Mutating a minibinder against lipoate--protein ligase

The target is lipoate--protein ligase from a Desulfurococcaceae archaeon.

Target sequence, possibly a single domain of the enzyme: MSEALIICDEKKRVGGKIVKVCVKLRDDLVERVMISGDFFVDPAEKFEELLQELSCMRIRKDEVVTVVAELLKKKELEFSGVTTEDILEVLNKILQ

Starting binder sequence: QKKRRKLAMIYLFDPLPDGRLEVIVRFLIGGNLVELKFLFRKKGKDVEAEEELKIKGKKELSEEDREIIEEIRERIYSLGRLFFILFIMDDQ

Predicted complex (target, then binder):
Amino acid sequence: MSEALIICDEKKRVGGKIVKVCVKLRDDLVERVMISGDFFVDPAEKFEELLQELSCMRIRKDEVVTVVAELLKKKELEFSGVTTEDILEVLNKILQ
Amino acid sequence: QKKRRKLAMIYLFDPLPDGRLEVIVRFLIGGNLVELKFLFRKKGKDVEAEEELKIKGKKELSEEDREIIEEIRERIYSLGRLFFILFIMDDQ
């Protein structure tokens, strides 16, 4: 059986804010996604819901950026210092 | 209904090279900066967490503020424990 691999990457913006994304990858299946960083996010409970959903979803590698983008939009989160595009950029880099 | 006071938070999750998970959350409440830190690790088949709460500010926290902090602590502990299990321990 294949073993899962944890891959993390980050983007640091001018002004010091960091967006970090980690995935747990098995073959071509992303089993977990974690979004982290020293940015503020509001509403906090919606972001936590997103994180819980991402920890319970198994998503094909070639679909994960699209799925995460849709989830981020659905939660209607406000980020300060970073953008949803920054998060998706880091996620895409991990999966190349 | 609704929670009129939105609470913006910083979430820092860091899987450490030695197999632990560091979780730090920061937020402002009642004019104080609150930092809540958990350090999760494997203890046999169980999960153990070290916890640290730091509050920086001049204002005394109200009872309502303390209740909110405790609610956040419980949520973050639960989320961090879930992440530790799923990312770090669940490698079968």
């Amino acid at each position: 059986m294949s073993e899962a691999l944890i891959i993390c990457d980050e983007k640091k913006r001018v002004g010091g804010k960091i967006v970090k994304v980690c995935v747990k990858l098995r073959d071509d299946l992303v089993e977990r996604v974690m979004i982290s960083g020293d940015f503020f996010v509001d509403p906090a409970e919606k972001f936590e819901e997103l994180l819980q959903e991402l920890s319970c979803m198994r998503i094909r590698k070639d679909e994960v950026v699209t799925v995460v983008a849709e989830l981020l939009k659905k939660k209607e989160l406000e980020f300060s210092g970073v953008t949803t595009e920054d998060i998706l950029e880091v996620l895409n880099k991990i999966l190349q | 209904q609704k929670k009129r006071r939105k609470l913006a938070m910083i979430y820092l999750f860091d899987p450490l090279p030695d197999g632990r998970l560091e979780v730090i959350v920061r937020f402002l409440i009642g004019g104080n900066l609150v930092e809540l830190k958990f350090l999760f690790r494997k203890k046999g088949k169980d999960v153990e967490a070290e916890e640290e709460l730091k509050i920086k500010g001049k204002k005394e926290l109200s009872e309502e503020d303390r209740e909110i902090i405790e609610e956040i602590r419980e949520r973050i502990y639960s989320l961090g424990r879930l992440f530790f299990i799923l990312f770090i321990m669940d490698d079968q």

All structures and outcomes here are computed predictions, and none has been tested by experiment.

1. The first mutant combines Tyr11→Val in the binder's first strand with Leu82→Tyr in its first helix, and predicted affinity falls far below that of the starting design. Tyr11 lies against target Val41, Phe47 and Glu48 and hydrogen-bonds to Ser36, Gly37, Ala44 and Glu48. The much shorter valine keeps only the backbone bond to Gly37, and binder Met9 also loses its backbone pairing with target Val41. Position 82 only grazes the target with either side chain. Losing Tyr11 is the likelier cause, though the pair does not isolate it.

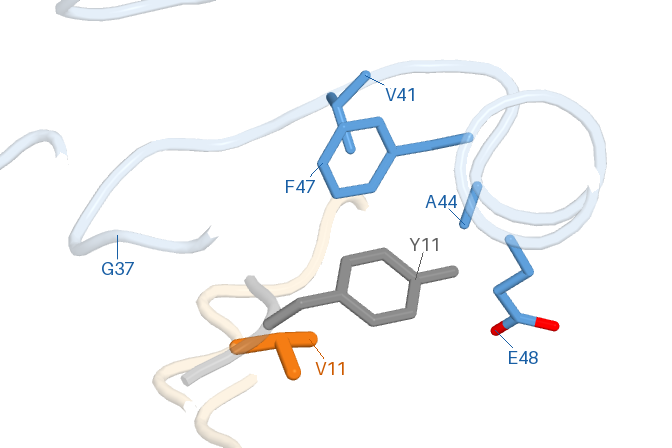
Tyr11→Val, with the old side chain in gray, the new one in orange, and target Gly37, Val41, Ala44, Phe47 and Glu48 in blue. Dashes in these pictures mark polar contacts in a single prediction; the text goes by what most predictions agree on, which may be fewer bonds.

2. With Ile76→Tyr in the first helix, the mutant is expected to be a much weaker binder, and the starting design remains the current lead. Isoleucine hardly reaches target Glu48, whereas tyrosine rests against it and forms a hydrogen bond. Meanwhile binder Tyr11 loses its hydrogen bonds to target Glu48, Ala44 and Ser36. The new ring may be competing for a partner that Tyr11 already serves well.

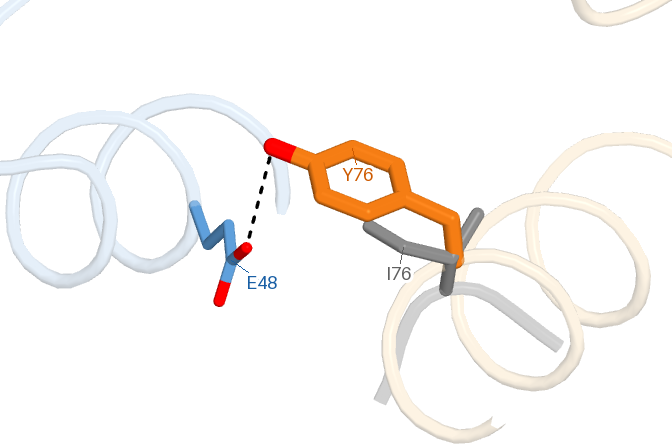
Ile76→Tyr beside target Glu48.

3. Leu7→Ile, in the loop before the first strand, gives a better predicted binder and becomes the current lead. Leucine brushes target Val41, Asp42 and Ala44, and isoleucine brushes just the last two, so the contacts do not explain the gain. One possibility is that a side chain branched at its beta carbon favors an extended backbone leading into the strand.

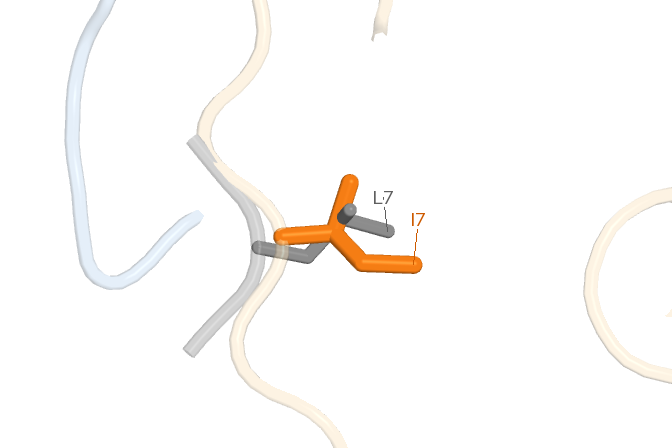
Leu7→Ile, with no target residue near enough to draw.

4. Tyr11→Ile is paired with Asp91→Glu near the binder's C-terminus, and predicted affinity is far lower than for the current lead. Isoleucine only skims the target, giving up the tyrosine's close fit against target Val41, Phe47 and Glu48 and its hydrogen bonds to Gly37, Ala44 and Glu48. Glu91 adds only a glancing contact with target Arg32. Both Tyr11 replacements come with a second mutation, but together they suggest that this site needs the ring's reach and its hydroxyl group.

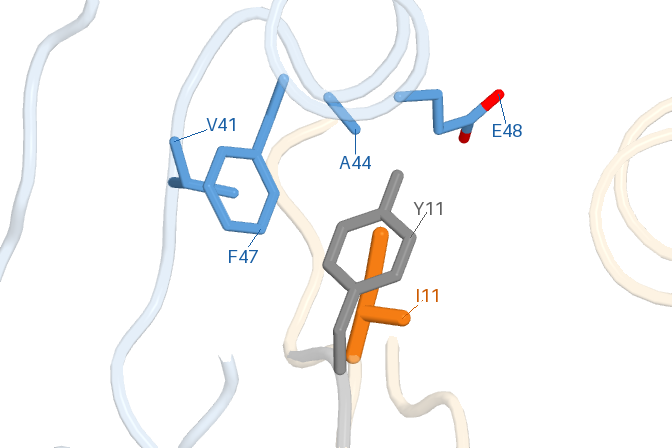
Tyr11→Ile among target Val41, Ala44, Phe47 and Glu48.

5. Ile10→Leu in the first strand and Phe87→Ile in the first helix together make a far poorer predicted binder. In the current lead, Ile10 covers target Asp38, Phe39 and Phe40, while Phe87 spreads across target Ile6, Cys22, Val23, Lys24, Arg32, Val33 and Met34. The mutant cannot be placed reliably on the target, so its contacts are unknown. Taking a broad ring off so wide a patch of sheet is plausibly costly, but Leu10 may share the blame.

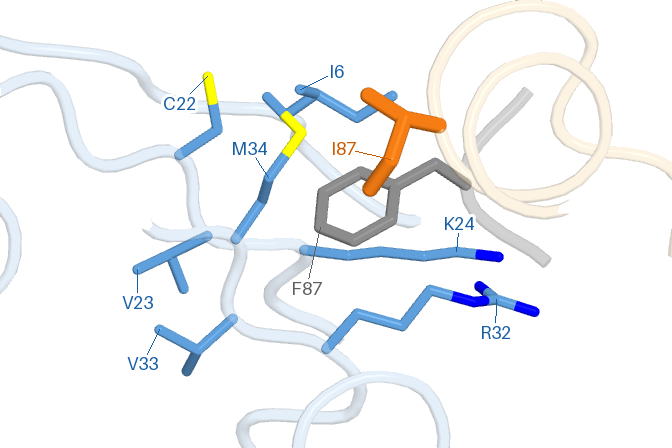
Phe87→Ile with target Ile6, Cys22, Val23, Lys24, Arg32, Val33 and Met34.

6. Phe13→Tyr, in the first strand, leaves predicted affinity about the same and is not carried forward. Either ring lies against target Met34, Ser36 and Leu51, and the backbone hydrogen bond to Ser36 persists. The added hydroxyl finds no hydrogen-bonding partner on the target, so it appears to offer the current lead nothing extra.

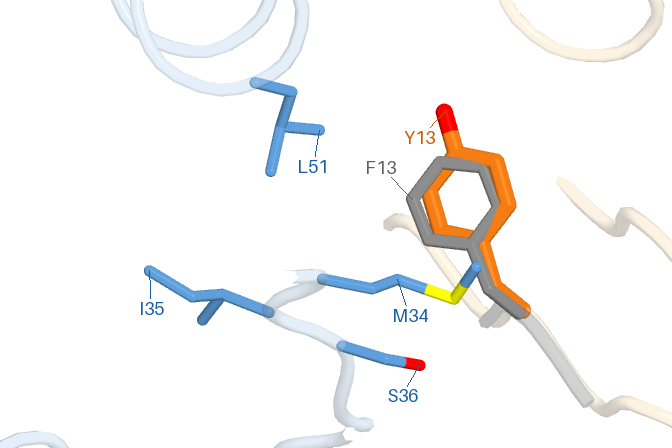
Phe13→Tyr near target Met34, Ile35, Ser36 and Leu51.

7. After Arg75→Lys in the first helix, predicted affinity falls sharply. Arginine lies along target Glu45 and Glu48 and forms salt bridges with both, while lysine keeps only the bridge to Glu48. Binder Leu79 also loses contact with that glutamate. The charge is unchanged, so shape probably matters: arginine's broad guanidinium group can span two carboxylates more readily than lysine's single amino group.

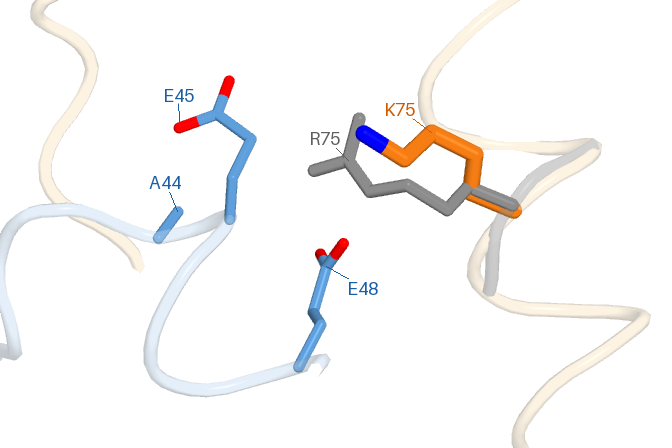
Arg75→Lys with target Ala44, Glu45 and Glu48.

8. The Met9→Ile mutant, altered at the start of the first strand, is expected to be a weaker binder. Both residues pair with the backbone of target Val41 and touch Ala44. Farther away, binder Leu79 loses contact with target Gln52, and binder Leu86 gains a backbone hydrogen bond to target Arg32. These shifts give no clear explanation, though flexible, unbranched methionine may fit here more easily.

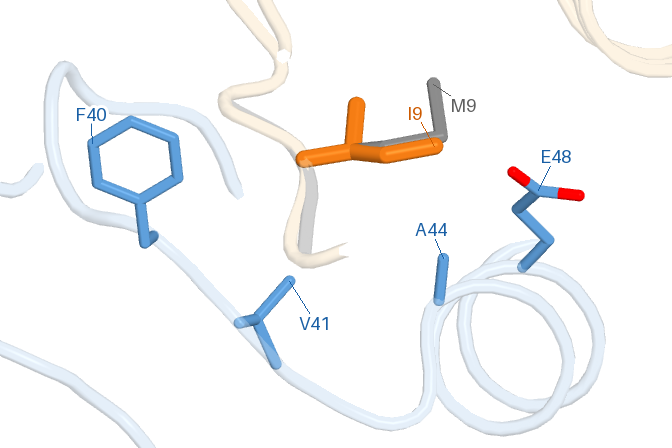
Met9→Ile near target Phe40, Val41, Ala44 and Glu48.

9. Asp91→Leu changes the C-terminal loop, and predicted affinity rises, so Leu91 joins Ile7 in the current lead. Neither aspartate nor leucine holds a lasting contact with the target. The one gain is elsewhere, a hydrogen bond from the backbone of binder Leu86 to target Arg32. That bond also appears in the poorer predicted binders carrying Lys75 or Ile9, so it is no guarantee of improvement, and the cause here stays uncertain.

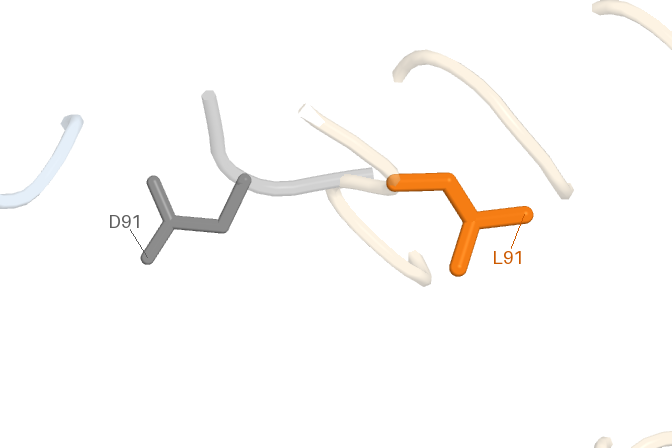
Asp91→Leu, with the old binder laid onto the new pose and no target residue near enough to draw.

10. Met9→Phe, in the first strand, yields a much poorer predicted binder. Position 9 keeps its backbone bond to target Val41 and its contact with Ala44, but the rest of the strand suffers. Binder Tyr11 loses hydrogen bonds to target Ser36 and Ala44, and binder Phe13 parts from target Leu51. The rigid ring may nudge the strand out of place. Like the isoleucine result, this suggests that position 9 prefers a slender, adaptable side chain.

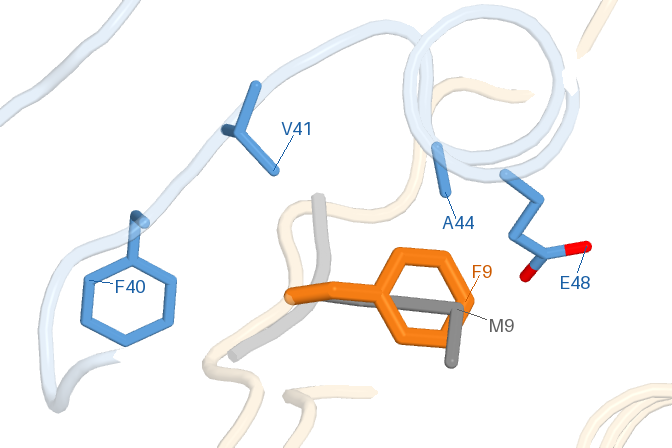
Met9→Phe near target Phe40, Val41, Ala44 and Glu48.

11. With Ile10→Ser in the first strand, predicted affinity is essentially unchanged, and Ile10 stays. Serine still meets target Asp38 and Phe40 but no longer reaches Phe39. Several other contacts are traded: for example, binder Phe87 loses a backbone hydrogen bond to target Lys24, while binder Asp90 gains a salt bridge with target Arg32. Since a small polar residue does about as well, hydrophobic bulk seems dispensable at position 10.

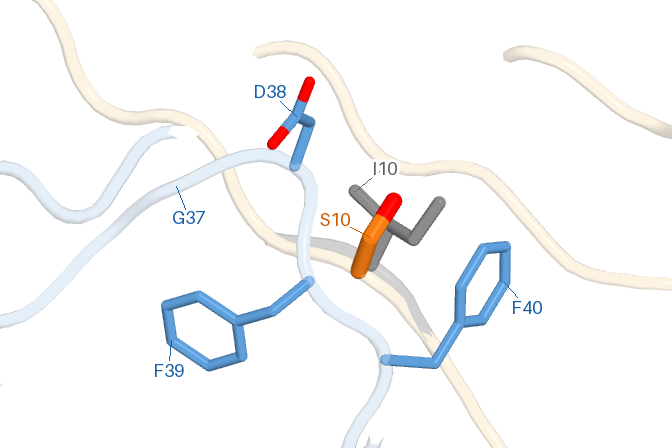
Ile10→Ser alongside target Gly37, Asp38, Phe39 and Phe40.

12. A mutant with Ala8→Pro just before the first strand and Phe83→Leu in the first helix is expected to be a stronger binder, and both mutations enter the current lead. Proline keeps alanine's contact with target Phe40 and adds Asp42. Leucine only grazes target Met34, Leu51 and Ser55, where phenylalanine sits firmly, yet binder Arg75 now rests against target Glu48 and binder Leu82 against target Gln52. Proline may stiffen the loop, or the smaller leucine may let the helix settle differently. Neither is tested alone, so the credit belongs to the pair.

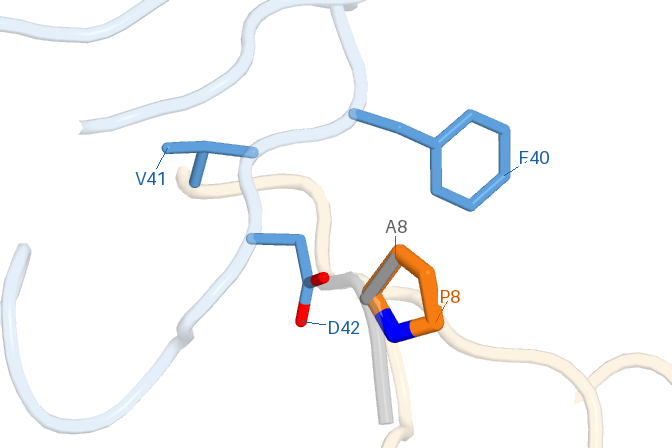
Ala8→Pro beside target Phe40, Val41 and Asp42.

13. Gln1→Ser, at the binder's N-terminus, makes no appreciable difference to predicted affinity and is set aside. Neither residue stays in contact with the target, which fits a neutral exchange of one uncharged polar side chain for another at the end of the chain.

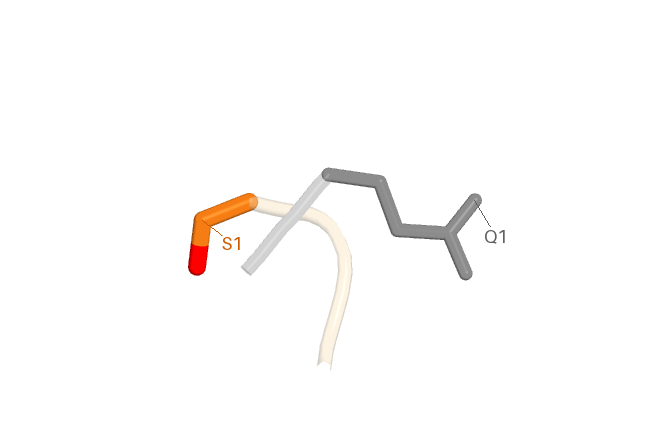
Gln1→Ser, with no target residue near enough to draw.

14. Asp90→Pro alters the loop after the first helix, and predicted affinity holds about level, so the current lead keeps Asp90. Aspartate forms salt bridges with target Lys24 and Arg26 but also sits near the like-charged Glu31. Proline has no persistent target contact. In exchange, binder Phe87 reaches target Ile6 and Val23, and the backbone of binder Met89 hydrogen-bonds to target Lys24. These gains, with relief from the repulsion, may offset the lost bridges.

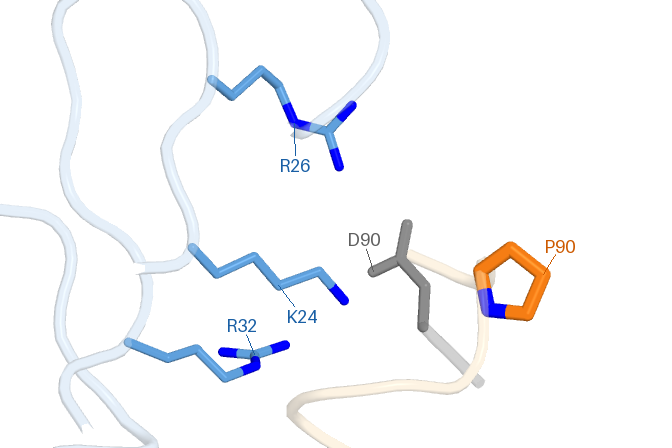
Asp90→Pro with target Lys24, Arg26 and Arg32.

15. Phe13→Tyr is tried again, now alongside Pro8, Leu83 and Leu91, and predicted affinity is much lower. The ring still lies against target Met34, Ser36 and Leu51, and its backbone gains a hydrogen bond to Ser36. Binder Pro15 loses touch with target Met34, while binder Leu91 reaches target Ile6. These small changes do not account for so large a drop. The same mutation is neutral in mutant 6, so tolerance of the hydroxyl seems to depend on the rest of the binder, perhaps on position 83, which faces the same target Met34 and Leu51.

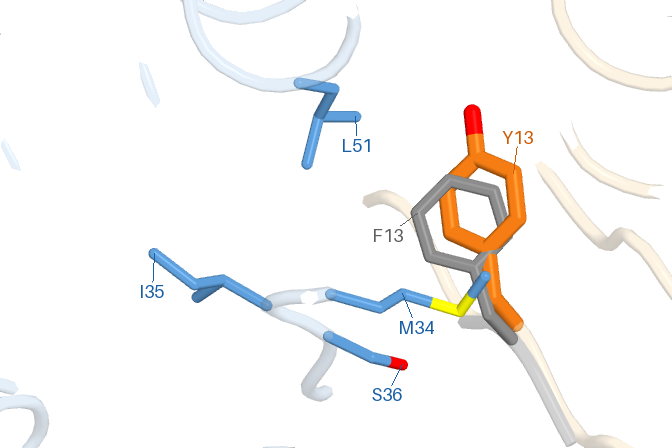
Phe13→Tyr with target Met34, Ile35, Ser36 and Leu51.

16. Arg4→Tyr, in the N-terminal loop, gives a comparable predicted binder and is not kept. Arginine has no stable contact with the target, whereas tyrosine leans on target Glu45 and Lys46 and hydrogen-bonds to Glu49. Binder Lys2 adds a salt bridge with target Glu49, and binder Arg5 a backbone hydrogen bond to target Glu45. The extra contacts bring no evident benefit, perhaps because they lie at the exposed rim of the interface.

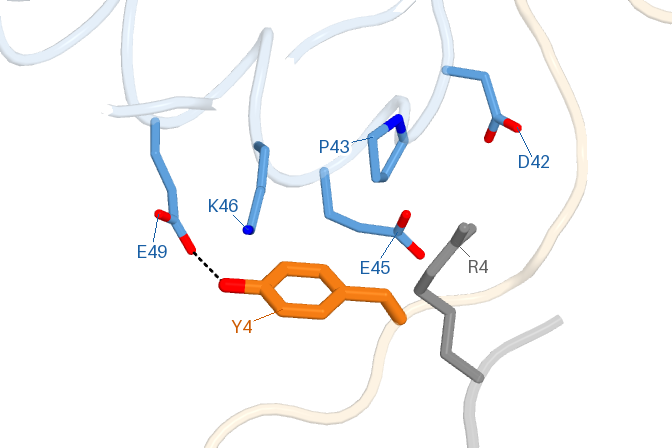
Arg4→Tyr near target Asp42, Pro43, Glu45, Lys46 and Glu49.

17. With Arg4→Gln at the same loop position, predicted affinity scarcely moves, and the current lead stands. Like arginine, glutamine forms no lasting contact with the target. Charged, aromatic and neutral polar residues all fare alike here, suggesting that position 4 contributes little.

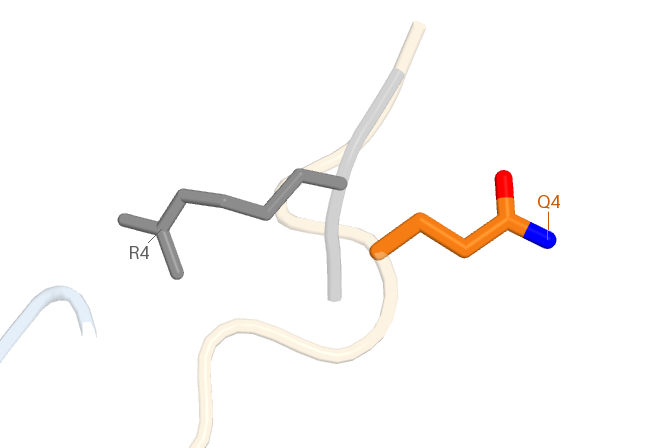
Arg4→Gln, with the old binder laid onto the new pose and no target residue near enough to draw.

The best design overall is mutant 12, which carries Leu7→Ile, Ala8→Pro, Phe83→Leu and Asp91→Leu. It is expected to be a much stronger binder than the starting design, and its interface is modelled with confidence.

Final binder sequence: QKKRRKIPMIYLFDPLPDGRLEVIVRFLIGGNLVELKFLFRKKGKDVEAEEELKIKGKKELSEEDREIIEEIRERIYSLGRLLFILFIMDLQ

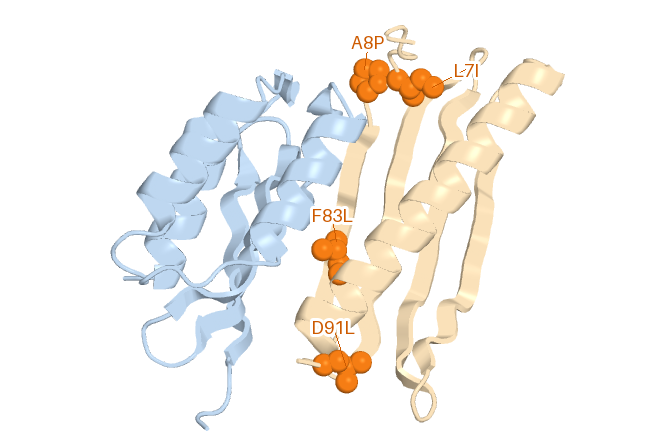
The whole final complex, with the target in pale blue, the binder in pale orange and the side chains that differ from the start as orange spheres.

Against this target, the predictions favor a binder strand that pairs its backbone with target Val41 and Gly37 through positions 9 and 11. Position 9 does best with flexible methionine, and predicted affinity falls with branched isoleucine or bulky phenylalanine. Position 11 appears to need tyrosine, which combines packing against target Val41 and Phe47 with hydrogen bonds to Ala44 and Glu48. Phenylalanine is the safer ring at position 13, over target Met34 and Leu51, while position 10 accepts a residue as small as serine.

On the binder's helix, the predictions favor arginine at position 75 to bridge target Glu45 and Glu48, and probably a large aromatic residue at position 87 to cover the target sheet around Cys22 and Met34. They argue against lysine at 75 and against tyrosine at 76, which seems to disturb binder Tyr11.

The predicted gains come from leaving those anchors intact and adjusting their surroundings, with isoleucine at 7, leucine at 91, and proline at 8 together with leucine at 83. The mutations tried at binder positions 1, 4 and 90 make little difference. Added contacts alone do not ensure higher predicted affinity, and a mutation tolerated in one design needs checking again in the next.